The surface this antibody Fv covers on Arabidopsis thaliana prefoldin subunit 5 (PFD5) is mostly helical. It mixes aliphatic and polar side chains with a basic patch, and strand and loop residues form one edge. All structures and binding effects described here come from computational prediction, not from laboratory measurement.

Target sequence: MASSSSRGEMEKMGIDQLKALKEQADLEVNLLQDSLNNIRTATVRLDAAAAALNDLSLRPQGKKMLVPLTASLYVPGTLDEADKVLVDIGTGYFIEKTMDDGKDYCQRKINLLKSNFDQLFEVAAKKKSVADEAGMVLQAKVKQLTAATTS

Starting Fv: VH: EVQLVESGGGLVRPGRSLRLSCTVSGFTFGDYAMSWVRQAPGKGLEWISFIRSKAYGGTTEYAASVKGRFTISRDDSKNIAYLQMNSLKTEDTAVYYCARDEDYGLYWEGYFDLWGQGTTVTVSS VL: DIQMTQSPSSLSASVGDRVTITCRTSQGISSALAWYQQKPGKAPKLLIFDASSLESGVPSRFSGSGSGTVFTLTISSLQPEDFAAYYCQQFNSYPLTFGQGTRLEIK

In silico complex, binder last:
Amino acid sequence: MASSSSRGEMEKMGIDQLKALKEQADLEVNLLQDSLNNIRTATVRLDAAAAALNDLSLRPQGKKMLVPLTASLYVPGTLDEADKVLVDIGTGYFIEKTMDDGKDYCQRKINLLKSNFDQLFEVAAKKKSVADEAGMVLQAKVKQLTAATTS
Amino acid sequence: EVQLVESGGGLVRPGRSLRLSCTVSGFTFGDYAMSWVRQAPGKGLEWISFIRSKAYGGTTEYAASVKGRFTISRDDSKNIAYLQMNSLKTEDTAVYYCARDEDYGLYWEGYFDLWGQGTTVTVSS
Amino acid sequence: DIQMTQSPSSLSASVGDRVTITCRTSQGISSALAWYQQKPGKAPKLLIFDASSLESGVPSRFSGSGSGTVFTLTISSLQPEDFAAYYCQQFNSYPLTFGQGTRLEIK
Repeated sequence: MASSSSRGEMEKMGIDQLKALKEQADLEVNLLQDSLNNIRTATVRLDAAAAALNDLSLRPQGKKMLVPLTASLYVPGTLDEADKVLVDIGTGYFIEKTMDDGKDYCQRKINLLKSNFDQLFEVAAKKKSVADEAGMVLQAKVKQLTAATTS
Repeated sequence: EVQLVESGGGLVRPGRSLRLSCTVSGFTFGDYAMSWVRQAPGKGLEWISFIRSKAYGGTTEYAASVKGRFTISRDDSKNIAYLQMNSLKTEDTAVYYCARDEDYGLYWEGYFDLWGQGTTVTVSS
Repeated sequence: DIQMTQSPSSLSASVGDRVTITCRTSQGISSALAWYQQKPGKAPKLLIFDASSLESGVPSRFSGSGSGTVFTLTISSLQPEDFAAYYCQQFNSYPLTFGQGTRLEIK
């Protein structure tokens, strides 16, 4: 645990040093939160792709279905080839896979992203704790200074 | 030009330490995860260490054969990755490669699209 | 740890031959498999990722297939520059592990 040891070192720091520490920690937390949001967005898209692939694998050729034209626009259509799909690899490129290979690909990426999210969340939580502690020590030092001035 | 160049290899006695460097040029090093992979003479490839980009926490992984003895690190401002090797053993004798992880930002895939030329470490009495 | 076993360990073939190298894994890895070529004194070079996706700049005579626990690398018509060592590598879980290698030699 770094909290009591880190707090002691923070309490020795001047107000300007504490402000700099807090500002740097806040910046790092913001960057890590952006990365966490990117992972969450990619996971949602892959979950949707996996669900669509599962639906396609359960339908005979020629069945009516909604065909995506864009991320937000679908039209009625029919399945032309039941066992092949194009998979968005997350960089704007698509690769051809069988439906089973596409489902396996999506599941592997989802598992990877969930593990990566958990690891990064722990890093962000630790950095957030540093920022919060620095903020609390800073507030206490300002309060002491204000109390000394008014009394 | 896009390249990775390892340095710092040499002959050392068992129990001693050595630090390898991987100098990066031609791409934005800070965006990528990096690994060290070694190859003992006449043998296959062994992954030994990995470090993620700072945007994704800068976290590390190690193979059991080196965990506790080797430390991977990075200095993004200098475009250098490091491998600190302590308590070297004769079985650590190998060519050491640094390798760029194919990391489309958020995937941290674990396969390597760019390799350095390697630096040789020989551990013998 | 996921063990990777390549077969054959070595192979002799002639220019123009079709060659298949197999990689077996000790547990399922979905499609998280890469193939590398290594020439003597040189670093490995990525050929295939995600079991079947061809890396940019790699000739189309190379192809990969398989999922789960059995994977193959195929060279449809050997060229003189293809005589090298070949390694499979799983990236499903840490530690990342490689096969023992397959040496492809001129007959």

Residues are numbered sequentially along each chain, not by an antibody scheme. Each step is compared with the parent, the best design so far.

## Step 1: Three loops

Heavy-chain L106 rests against target N38, light-chain S53 grazes target I95, and heavy-chain G110 and light-chain L96 make no lasting contact. Does combining heavy-chain L106I and G110D with light-chain S53I and L96Y improve binding, or is it a liability?

It improves predicted binding, and the variant becomes the parent. Heavy-chain I106 meets target I39 and L113 and forms a backbone hydrogen bond to N116, while light-chain I53 covers target I89 and I95. Both isoleucines plausibly bury hydrophobic surface, though no substitution is isolated.

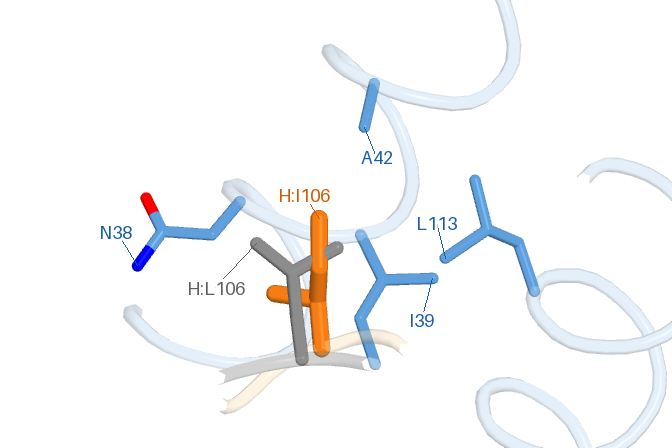
Heavy-chain L106I near target N38, I39, A42 and L113, with the old side chain gray, the new one orange and target residues blue. Only one of the repeated predictions is pictured each time, with dashes for its possible hydrogen bonds; the text goes by what most predictions agree on, which may be fewer bonds.

## Step 2: A longer acid

Light-chain D50 forms a salt bridge with target R108, while heavy-chain A33 and G105 have no steady target partner. Is binding preserved with heavy-chain A33W and G105D plus light-chain D50E?

Yes, it is essentially preserved in the prediction, and the parent stays. Light-chain E50 keeps the bridge and reaches target Y105, but light-chain S31 loses its hydrogen bond to target R108, perhaps an even trade. Neither new heavy-chain residue engages PFD5.

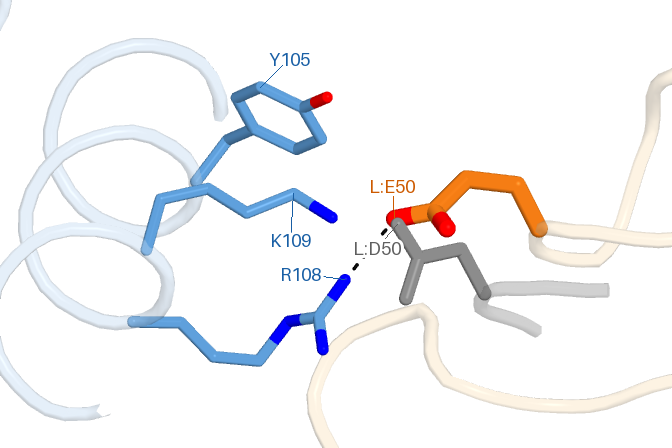
Light-chain D50E beside target Y105, R108 and K109.

## Step 3: The CDR-H3 aromatic pair

Heavy-chain Y107 lies against target L46, K109 and L113, and heavy-chain W108 against target N116, Q119 and L120. Heavy-chain K54 and A55 sit by target L31, and light-chain S30 touches target R108. Is binding lower or higher after heavy-chain K54I, A55V, Y107D and W108H with light-chain S30Q?

It is predicted to be far lower, and the variant is dropped. The Fv cannot be placed reliably, so its new contacts are unknown. Shrinking both aromatics and putting a charge beside leucines is a likely cause, but five substitutions share the result.

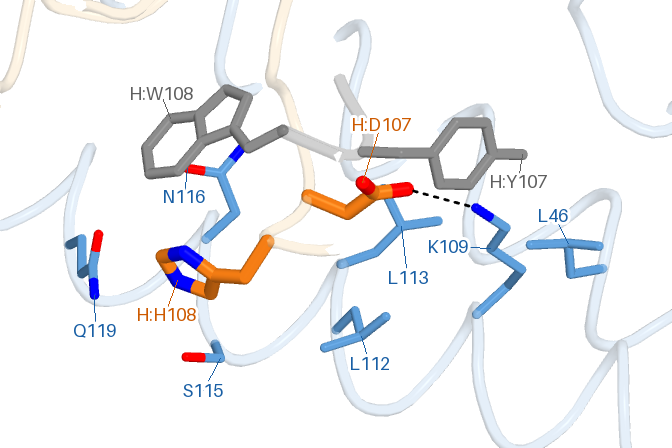
Heavy-chain Y107D and W108H among target L46, K109, L113, N116 and Q119.

## Step 4: Two tyrosines and a glycine

Heavy-chain Y56 contacts target S35, I39 and L120, heavy-chain G57 skims target L32, L120 and V123, and heavy-chain Y107 spans target L46, K109 and L113. Is the heavy-chain Y56S, G57M and Y107M variant an improvement or a regression?

It is a large predicted regression, again without a trustworthy placement, and the parent stays. Both collapses remove heavy-chain Y107, suggesting that its broad ring supplies packing that even hydrophobic methionine cannot. Neither tests that position alone.

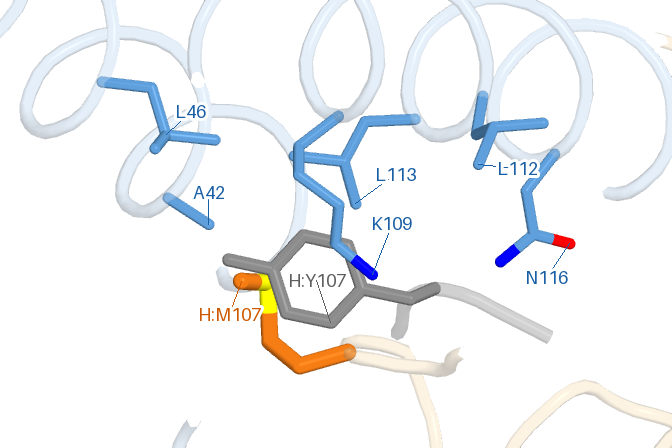
Heavy-chain Y107M with target A42, L46, K109, L112, L113 and N116.

## Step 5: A glutamate and two reversions

Light-chain I53 sits on target I89 and I95, whereas heavy-chain D110 and light-chain Y96 hold no steady contact. Would heavy-chain D110G with light-chain I53E and Y96L be a step backward?

Yes, modelled binding worsens, and the parent is retained. Light-chain E53 keeps only target I95, the Fv shifts, and heavy-chain Y107 loses target L46 and its backbone hydrogen bond to N116. A carboxylate probably suits the hydrophobic edge poorly, although the reversions may also alter loop support.

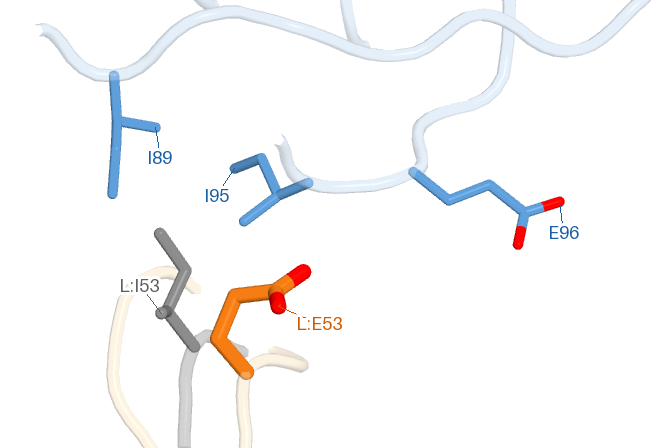
Light-chain I53E next to target I89, I95 and E96.

## Step 6: Four loops

Heavy-chain T59 brushes target V123, light-chain D50 pairs with target R108, and heavy-chain A33, E102 and G105 lack stable contacts. Is it true that heavy-chain A33T, T59I, E102R and G105D with light-chain D50E would impair recognition?

No, recognition is predicted to improve, and all five enter the new parent. Heavy-chain I59 settles against target Q119 and V123, and heavy-chain R102 just reaches target Y93, which light-chain F49 and I53 now contact. Light-chain E50 retains the salt bridge. Since G105D and D50E belong to a neutral set in step 2, the other three are likelier contributors, perhaps through the added nonpolar packing.

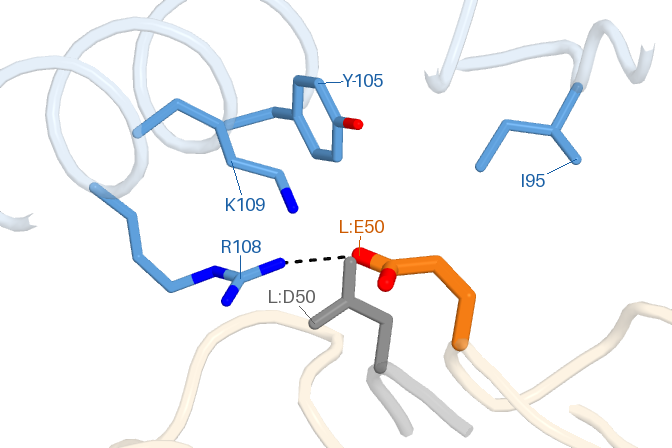
Light-chain D50E with target I95, Y105, R108 and K109.

## Step 7: A ring at the edge

Light-chain I53 now touches target I89, Y93 and I95, while heavy-chain Y104 and light-chain S56 have no consistent contact. Do heavy-chain Y104E and light-chain I53F and S56T improve binding, or are they a liability?

Neither; the computed effect is neutral, and they are not kept. Light-chain F53 holds target I89 and I95, but both it and light-chain F49 are without the Y93 contact. This patch seems to accept either hydrophobic shape.

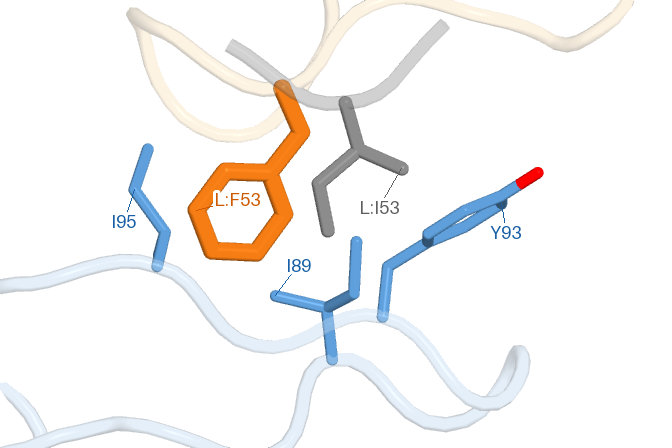
Light-chain I53F beside target I89, Y93 and I95.

## Step 8: One tyrosine in, one out

Neither heavy-chain G58 nor light-chain Y94 steadily touches PFD5. Is binding preserved with heavy-chain G58Y and light-chain Y94T?

Yes, predicted binding is essentially unchanged, as is the parent. Neither new residue engages the target. Elsewhere, contacts with target E28 and Y105 appear and one with I89 disappears, with no evident net benefit.

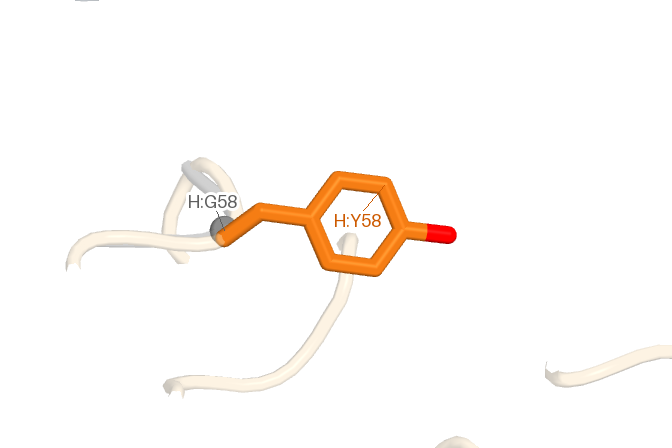
Heavy-chain G58Y, with no target residue close enough to draw.

## Step 9: From ring to amide

In this parent, heavy-chain Y56 leans on target S35. Is binding lower or higher after heavy-chain Y56Q?

Neither; it is modelled as about the same, and the tyrosine stays. The glutamine only grazes target L120, which heavy-chain W108 now contacts in place of Q119. The ring appears dispensable here, which fits Y107 being the costlier heavy-chain loss in step 4, though that step has a different parent.

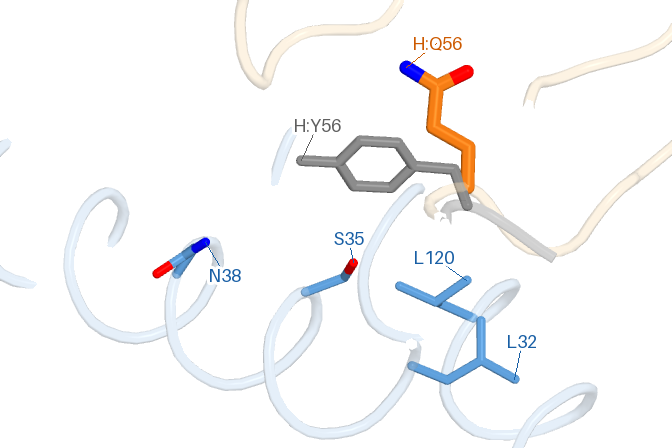
Heavy-chain Y56Q near target L32, S35, N38 and L120.

## Step 10: Both CDR3 loops

Heavy-chain D103 has no stable contact, and light-chain N92 lightly touches target R108 and L112. Is heavy-chain D103G with light-chain N92L an improvement or a regression?

Neither; it is predicted to perform on par and is set aside. Heavy-chain G103 stays off the target. Light-chain L92 lies against target R108, but light-chain F49 and I53 lose target Y93, possibly offsetting that gain.

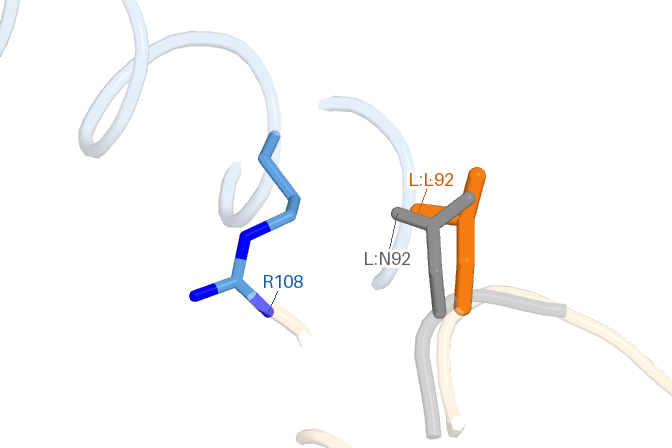
Light-chain N92L beside target R108.

## Step 11: The glycine alone

Would heavy-chain D103G by itself, removing an aspartate with no steady target partner, be a step backward?

No, it is a small predicted step forward and joins the parent. Contacts do not explain it, since glycine adds none. Greater backbone freedom or the lost charge may help CDR-H3 settle, an effect small enough to be masked in step 10.

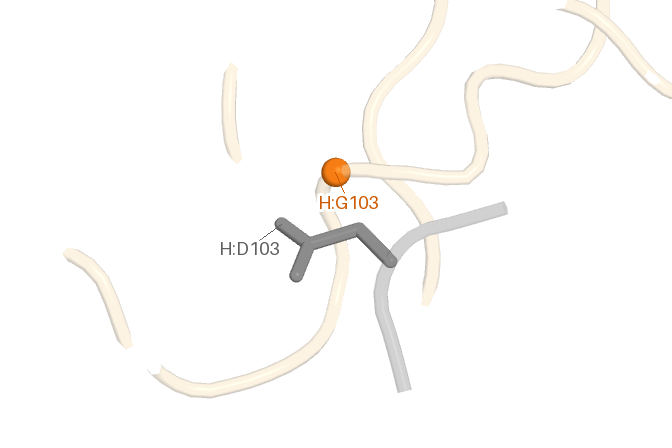
Heavy-chain D103G, with no target residue near enough to show.

## Step 12: Tyrosines in CDR-H2

Heavy-chain F50 and G58 both lack lasting target contacts. Is it true that heavy-chain F50Y and G58Y would impair recognition?

No, computed recognition improves slightly, and both are carried forward. Neither tyrosine engages PFD5 steadily, but heavy-chain K54 gains target E28, so the effect may come through loop shape. That contact also appears in the neutral step 8, making it an incomplete explanation.

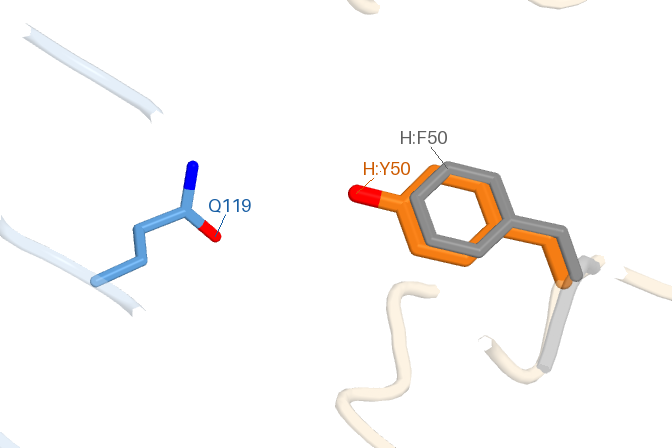
Heavy-chain F50Y near target Q119.

## Step 13: Alanine to leucine

Heavy-chain A55 touches target L31 and makes a backbone hydrogen bond to S35. Does heavy-chain A55L improve binding, or is it a liability?

Neither; it is neutral in the model, and alanine remains. Leucine keeps both interactions, consistent with a backbone bond needing no particular side chain. The extra bulk finds no new partner, and heavy-chain K54 loses target E28 and L31.

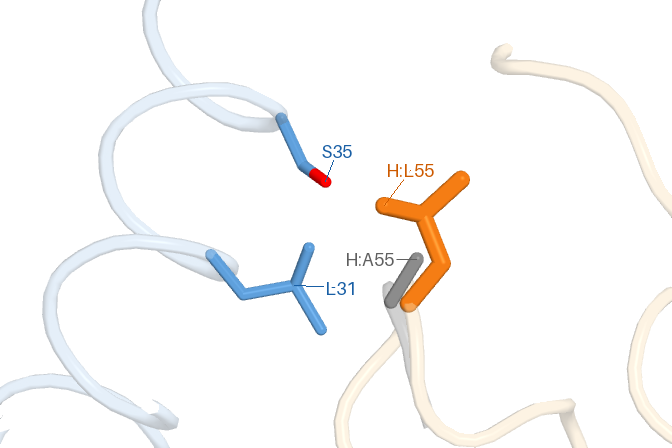
Heavy-chain A55L with target L31 and S35.

## Step 14: Two alanines

Light-chain A32 rests against target R108, while heavy-chain A55 still meets target L31 and S35. Is binding preserved with heavy-chain A55M and light-chain A32V?

No, predicted binding is greatly reduced, and the parent stands. Heavy-chain M55 keeps the backbone bond but loses target L31, while light-chain V32 still touches target R108. Heavy-chain I106 trades target I39 for A42 and loses its bond to N116, and new hydrogen bonds elsewhere do not compensate. Since heavy-chain position 55 tolerates leucine, size alone there is an unlikely cause. Methionine's shape or valine's crowding may displace the interface.

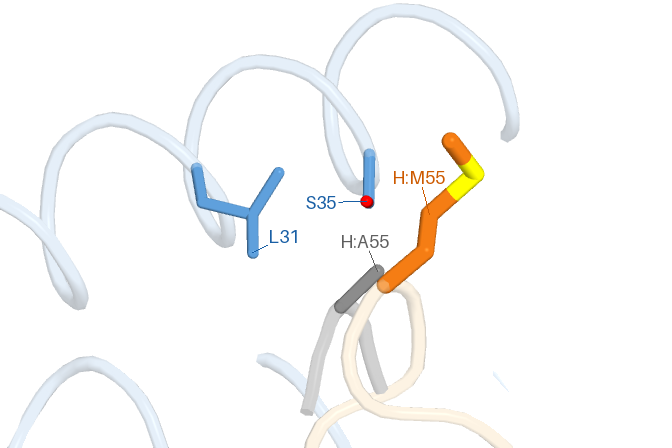
Heavy-chain A55M with target L31 and S35.

## Step 15: A new pairing

Heavy-chain Y104 has no firm contact, and light-chain N92 skims target R108 and L112. Is binding lower or higher after heavy-chain Y104E and light-chain N92L?

Neither; it is expected to be much the same, and neither is kept. Heavy-chain E104 finds no partner. Light-chain L92 again meets target R108 while light-chain I53 loses target Y93, apparently another even exchange.

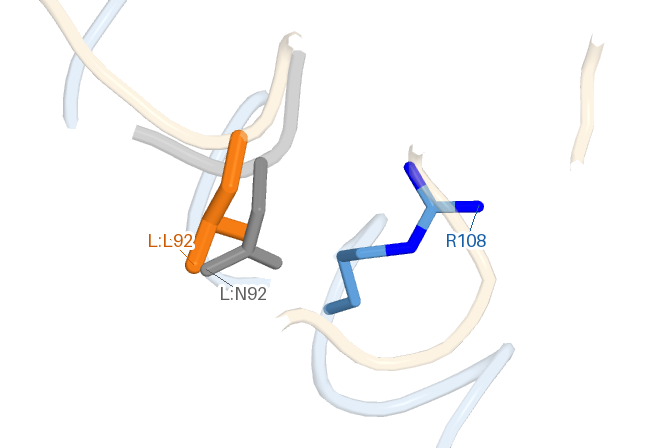
Light-chain N92L next to target R108.

## What PFD5 wants from a binder

The best design comes from step 12. It is predicted to bind far better than the start, with moderate confidence in its interface. It carries heavy-chain A33T, F50Y, G58Y, T59I, E102R, D103G, G105D, L106I and G110D, and light-chain D50E, S53I and L96Y.

Final Fv: VH: EVQLVESGGGLVRPGRSLRLSCTVSGFTFGDYTMSWVRQAPGKGLEWISYIRSKAYGYITEYAASVKGRFTISRDDSKNIAYLQMNSLKTEDTAVYYCARDRGYDIYWEDYFDLWGQGTTVTVSS VL: DIQMTQSPSSLSASVGDRVTITCRTSQGISSALAWYQQKPGKAPKLLIFEASILESGVPSRFSGSGSGTVFTLTISSLQPEDFAAYYCQQFNSYPYTFGQGTRLEIK

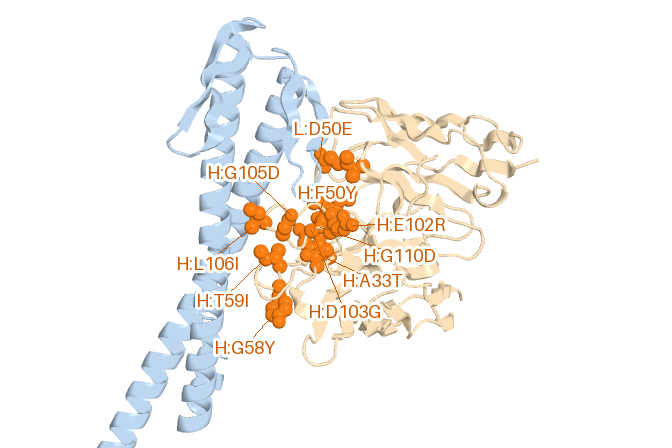
The final complex, with the target pale blue, the binder pale orange and side chains that differ from the start as orange spheres.

The predictions favor a hydrophobic CDR-H3 center, with heavy-chain I106 and the aromatic Y107 and W108 covering target I39, L46, L113 and N116, secured by backbone hydrogen bonds to N116. They favor acids at heavy-chain 109 and light-chain 50, facing the basic patch of target R108 and K109. At the edges they favor nonpolar side chains: heavy-chain I59 on target L120 and V123, and light-chain I53 on target I89, Y93 and I95.

They disfavor the combinations that strip the central CDR-H3 aromatics, place an acid at light-chain 53, or enlarge heavy-chain A55 and light-chain A32 together. An extra peripheral contact often brings no predicted gain, so the central packing deserves protection first.